# Tuning a Four-Helix Minibinder Against IscA

The target was the iron-sulfur cluster assembly protein IscA from Bacillota, or possibly one domain of it. IscA proteins help cells build iron-sulfur clusters. Every structure and binding outcome described here was computed; none was measured.

Target sequence: MIVITEKAINFLNKKGRREVIIEYPEYRASCECAFVQVPEIFAKKPKTEENYCKTVVDGVEVFLSKQVALPAENDVTIDLDSFLGIKSLTVSGFKSED

Starting binder sequence: SEELERFFFRQARIVDESDYSPEELISRIMRLRREEGLPQPYVVALLAVLAEKFGEEWKELLREVMKKIKRGQVEKMMRLLERYREEKRRN

Structure prediction before any mutation:
């Protein structure tokens, strides 16, 4: 199940945004293959919807990439992080494969 | 460390060369701090690369960020940026 915190909803409302995308980052060949394969979240519309499953949570359109599987045993939480006054959306509840 | 600086150069190149929006790049930078433990001067240096790329609105953001960190951290950030600019010119 996808859950959005009040902080994240308020952030989206202040930005005038109602859409978020959850997807894996684009992979490029790299000598530093230590990145955790965890989905990212962005406050934007997809260019096309065909690669996404759309759901609405608390008035927010959540576009989940078809390549991203929802965990069976955890909620996926959309929250807000803050660092030095900079705010950004986070998504958690996914687990690394083995 | 040398390994951390190389990682920083790679991330800075992504900021400079990608088609991501400034908002998407900020999310990526914040994720590097949160999940990879990227130290504060490196995070702020990446924000500076972003601010240079995208202009005045983002330079204002950087100025507000820099007010919240100690002078020694600013100096580390400035040295990182200088080394990145040198690296960029050589490649």
């Amino acid at each position: 199940m996808i859950v959005i915190t009040e902080k994240a909803i308020n952030f989206l409302n202040k930005k005038g945004r109602r859409e978020v995308i959850i997807e894996y980052p684009e992979y490029r060949a790299s000598c530093e293959c230590a990145f955790v394969q965890v989905p990212e979240i962005f406050a934007k519309k997809p260019k096309t919807e065909e690669n996404y499953c759309k759901t609405v949570v608390d008035g927010v359109e959540v576009f989940l990439s078809k390549q991203v599987a929802l965990p069976a045993e955890n909620d996926v939480t959309i929250d807000l992080d803050s660092f030095l006054g900079i705010k950004s959306l986070t998504v958690s509840g996914f687990k690394s494969e083995d | 460390s040398e390994e951390l600086e190389r990682f920083f150069f790679r991330q800075a190149r992504i900021v400079d060369e990608s088609d991501y929006s400034p908002e998407e790049l900020i999310s990526r930078i914040m994720r590097l701090r949160r999940e990879e433990g990227l130290p504060q001067p490196y995070v702020v240096a990446l924000l500076a690369v972003l601010a240079e790329k995208f202009g005045e609105e983002w330079k204002e953001l950087l100025r507000e960020v820099m007010k919240k960190i100690k002078r020694g951290q600013v100096e580390k950030m400035m040295r990182l940026l200088e080394r990145y600019r040198e690296e960029k010119r050589r490649n």

The starting design was a 91-residue helical minibinder. Its second helix supplied most of the modelled interface. There, binder Met30 lay across target Asp81, Ser82, Phe83, Ile86 and Ser88, while binder Arg33 and Arg34 both formed salt bridges with target Asp81. Nearby, binder Glu24 paired with target Lys44, and binder Arg31 with target Glu40. Binder helices 3 and 4 added greasy contacts: Val43 on target Phe83, Leu47 on target Ile86, and Val65 on target Leu84 and Ile86.

Each variant below changed two binder residues in the best design so far.

## Glu23→Leu + Lys68→Arg

According to the prediction, Glu23→Leu + Lys68→Arg made the binder worse at holding the target, so the starting design remained the best design so far. Position 23, on helix 2, had no steady target contact before or after. On helix 4, Arg68 kept the contact with target Leu84 and the hydrogen bond to its backbone. Binder Phe7 lost target Phe35, and Met30 lost Asp81, but these small changes do not clearly explain the result.

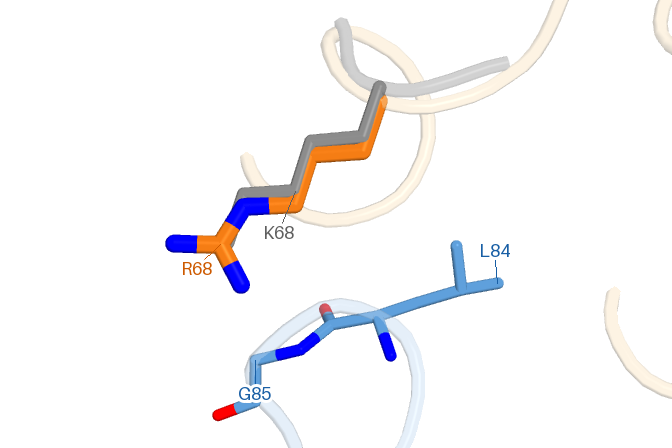
Close-up of Lys68→Arg near target Leu84 and Gly85, with the old side chain gray, the new one orange and the target blue. In every panel, a dashed line is a polar contact in that particular model; the discussion ignores those that don't recur across predictions.

## Ser21→Asp + Ser27→Ala

For variant Ser21→Asp + Ser27→Ala, predicted affinity was similar to that of the best design so far, which was kept. Asp21, in the loop before helix 2, touched nothing steadily, just like the serine. Ala27, on helix 2, still rested on target Phe42. Alanine probably suited this spot because contact with an aromatic ring does not require serine's hydroxyl.

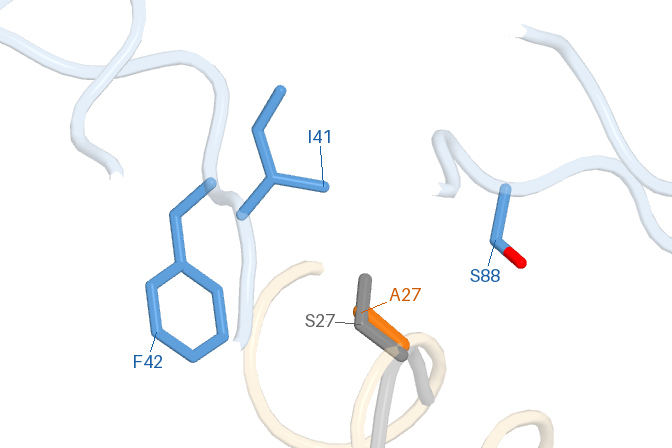
Close-up of Ser27→Ala beside target Ile41, Phe42 and Ser88.

## Glu24→Val + Arg31→Leu

Given Glu24→Val + Arg31→Leu, the variant was expected to equal the best design so far, which stayed in place. Both edits were on helix 2. Val24 kept target Phe42 but lost Lys44 and its salt bridge. Leu31 still touched target Glu40 but gave up the salt bridge to it and the hydrogen bond to the Val38 backbone. The greasier side chains may have offset the lost charge pairs.

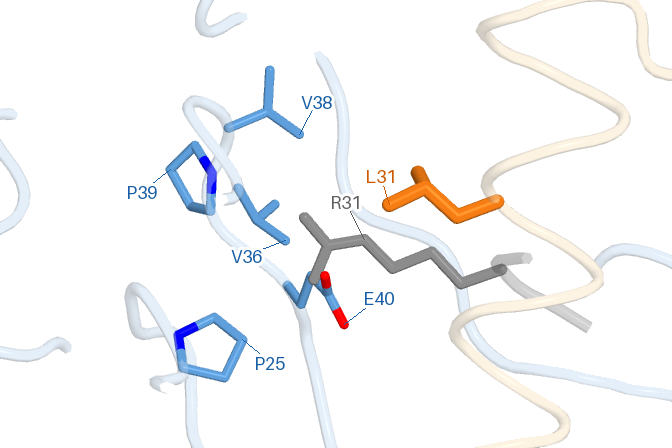
Close-up of Arg31→Leu with target Pro25, Val36, Val38, Pro39 and Glu40.

## Ser21→Asp + Leu47→Ile

Given Ser21→Asp + Leu47→Ile, the model expected improved binding, and this variant became the best design so far. Ile47, on helix 3, covered target Ile86 as the leucine had. Asp21 still made no steady contact, but its neighbor Glu23 gained a salt bridge with target Arg17. That new charge pair may have helped; the contacts do not show how much either edit contributed.

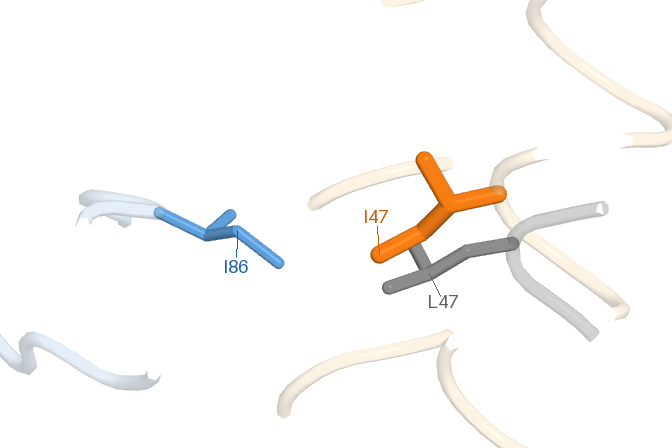
Close-up of Leu47→Ile facing target Ile86.

## Phe9→Leu + Met30→Asn

According to the prediction, Phe9→Leu + Met30→Asn made the binder much worse at holding the target, and the best design so far was unchanged. Phe9, on helix 1, had no steady target contact, whereas Met30 sat at the center of the helix 2 interface. The variant had no reliable modelled placement, so its new contacts cannot be read. Polar, shorter asparagine was probably a poor substitute for methionine's broad greasy contact.

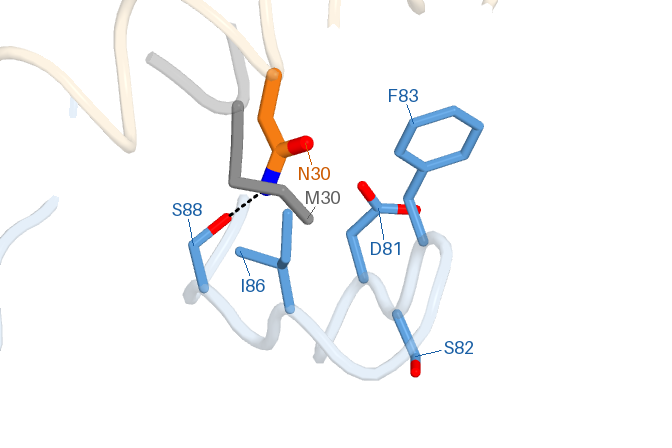
Close-up of Met30→Asn with target Asp81, Ser82, Phe83, Ile86 and Ser88.

## Tyr20→Gln + Asp21→Tyr

For variant Tyr20→Gln + Asp21→Tyr, predicted affinity was lower than that of the best design so far, which was retained. Both residues lie in the loop before helix 2. Tyr20 had only grazed target Glu26, and Gln20 lost even that; Tyr21 found no steady partner. The binder also shifted, and Glu23 lost its salt bridge with target Arg17. Removing the negative charge at position 21 may have made this basic patch harder to engage.

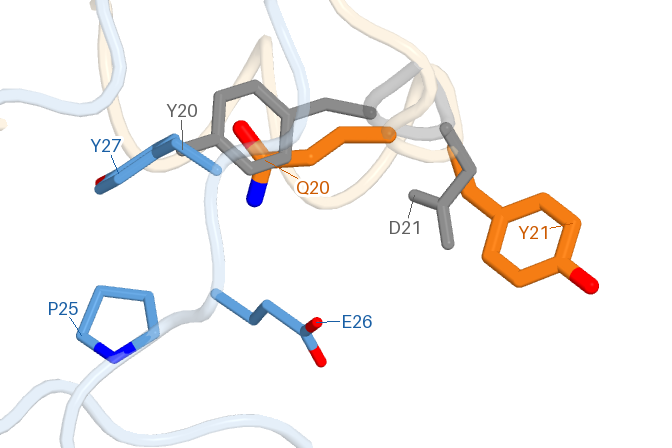
Close-up of Tyr20→Gln and Asp21→Tyr near target Pro25, Glu26 and Tyr27, with the old binder laid onto the new pose.

## Glu23→Arg + Arg34→Asn

Given Glu23→Arg + Arg34→Asn, the variant was expected to fall far short of the best design so far, which carried on unchanged. Glu23 had paired with target Arg17, and Arg34 with target Asp81 while also touching Thr90. No trustworthy pose emerged for the variant. Charge offers a likely reason: Arg23 would face a basic patch, and Asn34 could not form the salt bridge with Asp81.

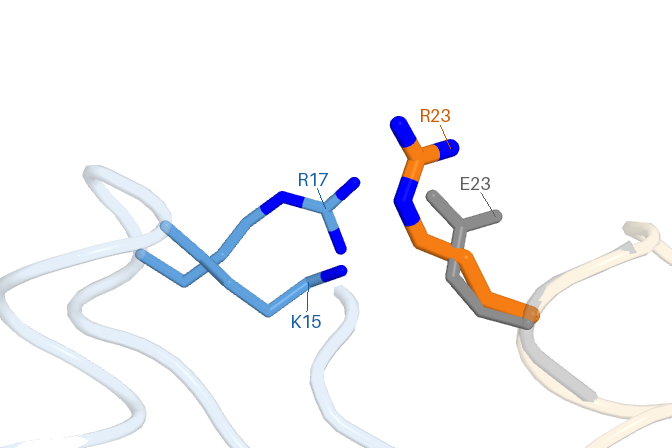
Close-up of Glu23→Arg near target Lys15 and Arg17, with the variant laid onto the earlier design's pose.

## Glu24→Ile + Arg31→Ser

Given Glu24→Ile + Arg31→Ser, the model expected diminished binding, and the best design so far held its place. Ile24 kept target Phe42 but lost the salt bridge with Lys44. Ser31 only grazed target Glu40, where arginine had formed a salt bridge and also touched Phe35. The binder shifted, with contacts lost at Met30 and Ile69. Serine probably offered too little, having neither arginine's charge nor its reach.

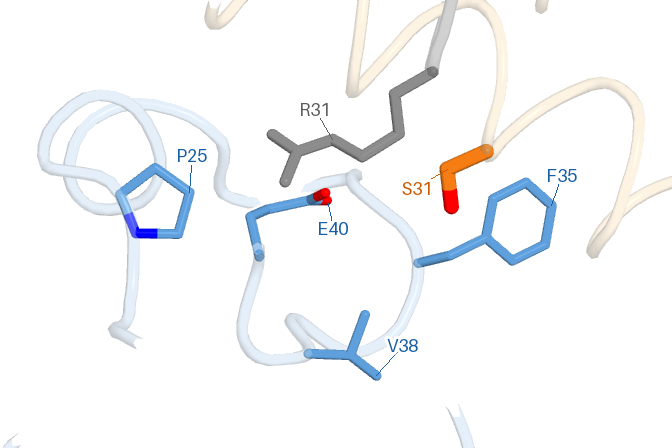
Close-up of Arg31→Ser with target Pro25, Phe35, Val38 and Glu40.

## Glu23→Leu + Ser27→Ala

According to the prediction, Glu23→Leu + Ser27→Ala made the binder better at holding the target, and this variant became the best design so far. Leu23 exchanged the salt bridge with target Arg17 for packing against Lys15 and Arg17, while Ala27 kept its place on Phe42. Elsewhere, binder Glu57 gained a salt bridge with target Lys15, and binder Arg28 reached Phe42, though close to the like-charged Lys44. Leucine may have worked by covering the greasy stems of the two basic residues.

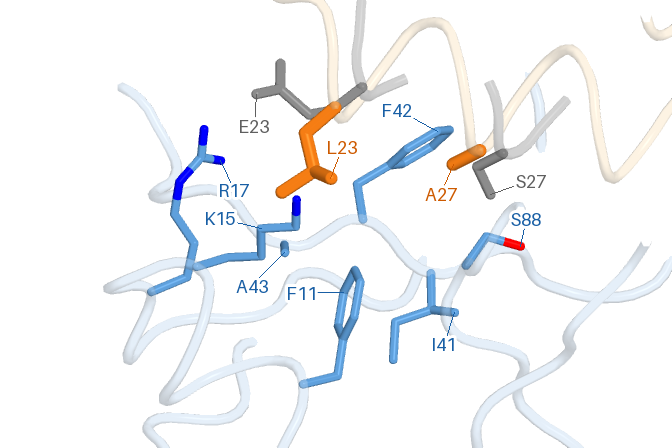
Close-up of Glu23→Leu and Ser27→Ala with target Phe11, Lys15, Arg17, Ile41, Phe42, Ala43 and Ser88.

## Leu23→Glu + Glu24→Trp

For variant Leu23→Glu + Glu24→Trp, predicted affinity was far lower than that of the best design so far, which was kept. Glu23 made no steady contact, so the packing on target Lys15 and Arg17 vanished. Trp24 reached target Pro25, Tyr27 and Phe42 but lost the salt bridge with Lys44. The binder shifted, and Glu57 lost its salt bridge with Lys15. Tryptophan's bulk may have forced that shift.

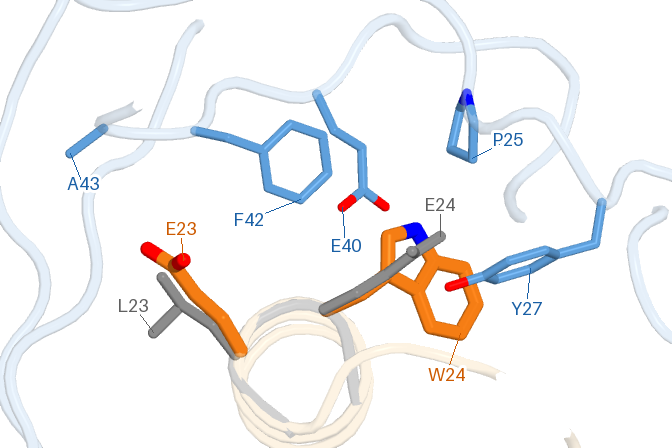
Close-up of Glu24→Trp and Leu23→Glu with target Pro25, Tyr27, Glu40, Phe42 and Ala43, with the old binder laid onto the new pose.

## Arg34→Ile + Glu57→Asn

Given Arg34→Ile + Glu57→Asn, the variant was expected to fall far short of the best design so far, which did not change. Before the edits, helix 2 Arg34 paired with target Asp81, and helix 4 Glu57 with target Lys15. Neither replacement carries a charge, so both salt bridges were probably forfeited. The model gave no dependable pose in which to check this.

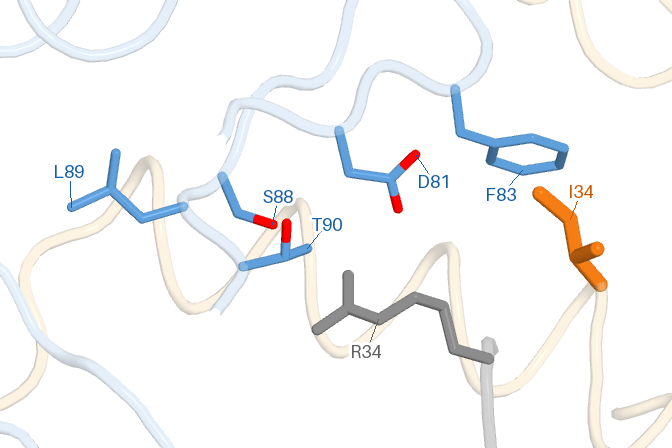
Close-up of Arg34→Ile near target Asp81, Phe83, Ser88, Leu89 and Thr90, with the variant laid onto the earlier design's pose.

## Met30→Phe + Lys68→Arg

Given Met30→Phe + Lys68→Arg, the model expected greatly diminished binding, so the best design so far stood. Met30 had touched five target residues, from Asp81 to Ser88, and Lys68 had rested on target Leu84. The variant's placement was too uncertain to interpret. Phenylalanine is greasy too, but its rigid ring may fit less well where flexible methionine had threaded between neighbors.

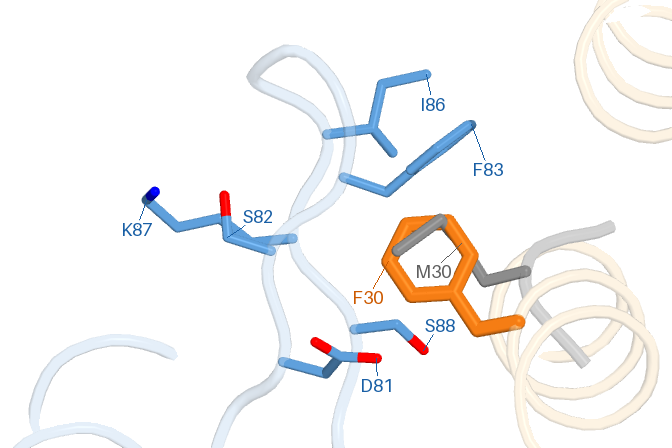
Close-up of Met30→Phe with target Asp81, Ser82, Phe83, Ile86, Lys87 and Ser88.

## Arg33→Met + Val65→Leu

According to the prediction, Arg33→Met + Val65→Leu made the binder much worse at holding the target, leaving the best design so far as it was. Helix 2 Arg33 had paired with target Asp81 and lain on Phe83; helix 4 Val65 had touched target Leu84 and Ile86. With no confident placement, the new contacts are unknown. Methionine could still be greasy toward Phe83 but could not answer Asp81's charge, a likely part of the loss.

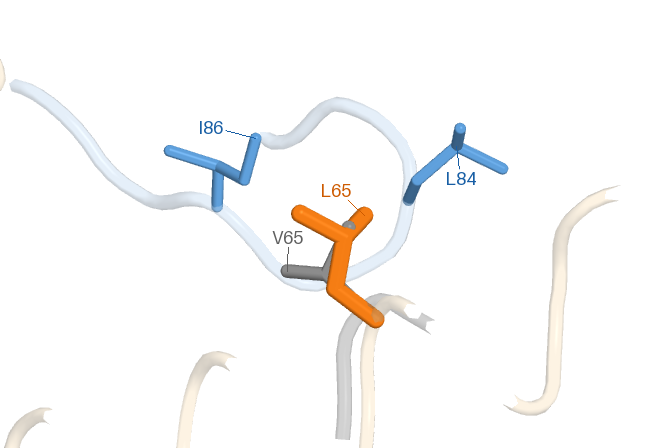
Close-up of Val65→Leu with target Leu84 and Ile86.

## Val65→Ala + Ile69→Met

For variant Val65→Ala + Ile69→Met, predicted affinity was higher than that of the best design so far, and the variant took over that role. Ala65 kept target Ile86 but released Leu84. Met69, in the loop after helix 4, settled on Leu84, which isoleucine had only grazed, and binder Leu61 gained contact with Ile86. The smaller alanine may have made room for this rearrangement, though the two edits cannot be separated.

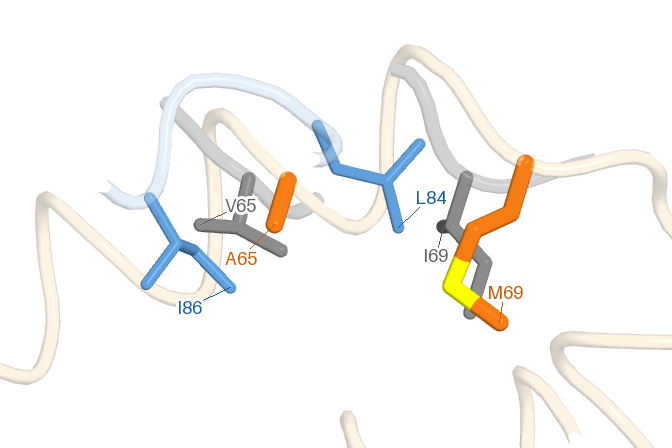
Close-up of Val65→Ala and Ile69→Met with target Leu84 and Ile86.

## Asp21→Ser + Ala65→Val

Given Asp21→Ser + Ala65→Val, the variant was expected to fall far short of the best design so far, which was retained. By this stage Asp21 formed a salt bridge with target Arg17; Ser21 lost it. Val65 regained target Leu84 alongside Ile86, yet the binder shifted, and Leu23, Ala27 and Arg28 lost contacts with Lys15 or Phe42. Losing the negative charge beside Arg17 may have contributed.

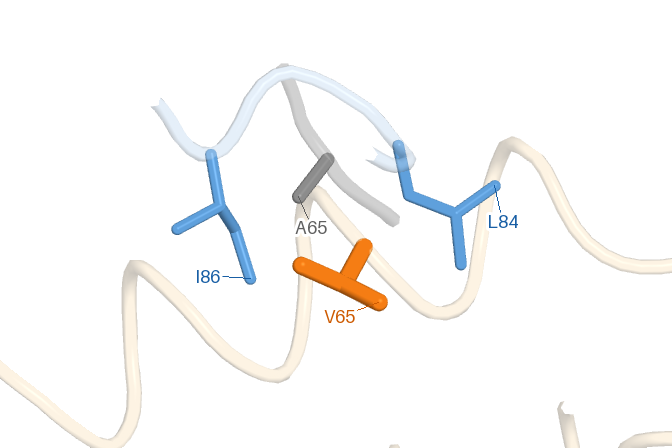
Close-up of Ala65→Val with target Leu84 and Ile86.

## Met30→Arg + Met69→Trp

Given Met30→Arg + Met69→Trp, the model expected greatly diminished binding, and the best design so far was not replaced. Met30 had spanned target Asp81 through Ser88, and Met69 had covered target Leu84. The variant yielded no reliable pose. Arginine's charge was probably costly in a spot that methionine had filled with greasy contact, despite Asp81 nearby.

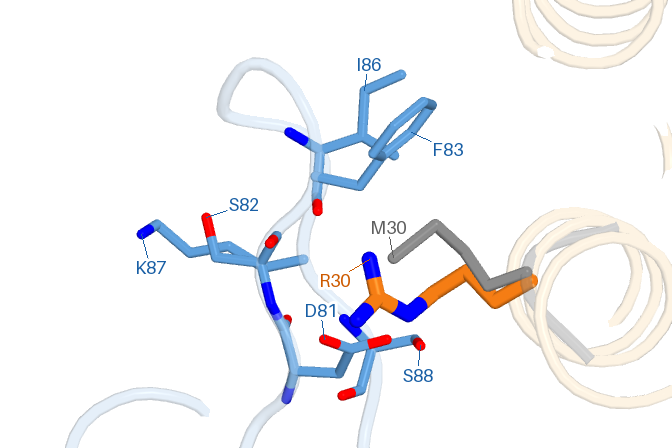
Close-up of Met30→Arg near target Asp81, Ser82, Phe83, Ile86, Lys87 and Ser88, with the variant laid onto the earlier design's pose.

## Asp21→Asn + Ala27→Gly

According to the prediction, Asp21→Asn + Ala27→Gly made the binder much worse at holding the target, and the best design so far remained. Neutral Asn21 lost the salt bridge with target Arg17. Gly27 lost target Phe42 and only brushed Ser88, while Leu23 lost Lys15. Both edits removed something useful, charge in one case and a small greasy side chain in the other, so the blame cannot be divided.

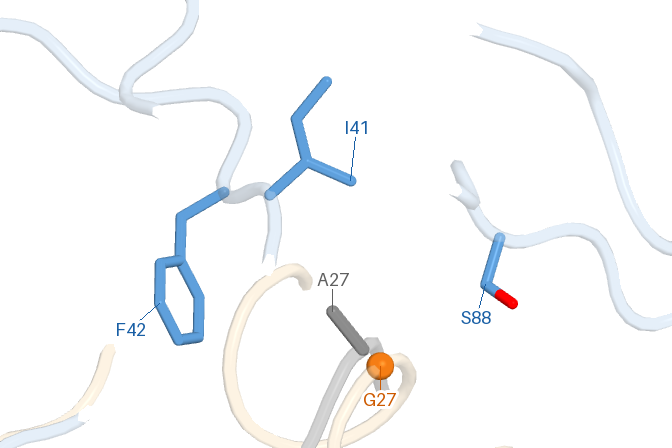
Close-up of Ala27→Gly with target Ile41, Phe42 and Ser88.

## The final design

The overall best was the variant that introduced Val65→Ala + Ile69→Met, which also carried Ser21→Asp, Leu47→Ile, Glu23→Leu and Ser27→Ala. Its predicted binding was far better than the starting design's, with a confident modelled interface.

Final binder sequence: SEELERFFFRQARIVDESDYDPLELIARIMRLRREEGLPQPYVVALIAVLAEKFGEEWKELLREAMKKMKRGQVEKMMRLLERYREEKRRN

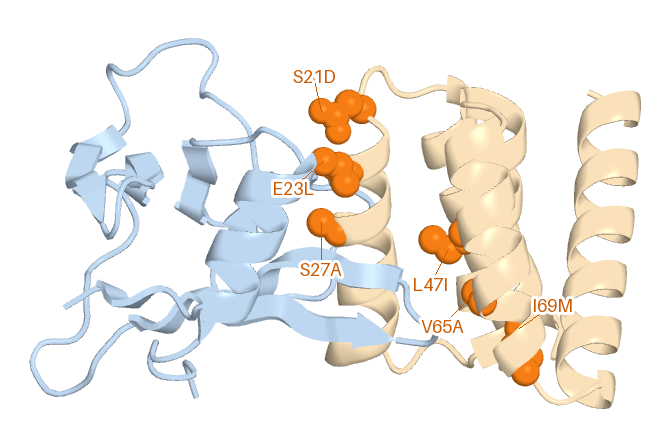
The whole final complex, with the target pale blue, the binder pale orange and the side chains that differ from the start shown as orange spheres.

## What this target wants from a binder

The predictions favor a helix laid along the target's strands, with a flexible, greasy residue at its center. Methionine filled that role at binder position 30; asparagine, phenylalanine and arginine all accompanied large predicted losses, though never as lone edits.

Target Asp81 calls for positive charge. Keeping arginine at binder positions 33 and 34 is the safer choice, since every variant that neutralized either one fared far worse, again alongside a second edit.

Around target Phe42, a small side chain such as alanine suits position 27, while glycine appears to give too little. At position 24, glutamate can pair with target Lys44. Valine was tolerated in one pairing, but tryptophan coincided with a shifted pose and a large loss. At position 31, arginine answers target Glu40; leucine was tolerated in that same pairing, while serine came with a loss.

Near target Lys15 and Arg17, the predictions favor aspartate at position 21 and, in the later designs, leucine at 23. Leucine's value depended on context, because its first appearance, beside Lys68→Arg, came with a loss.

Target Leu84 and Ile86 want modest greasy side chains: isoleucine at 47, alanine at 65 and methionine at 69. Bulkier choices at 65 and 69 came with large predicted losses, but always in company, so those warnings remain provisional.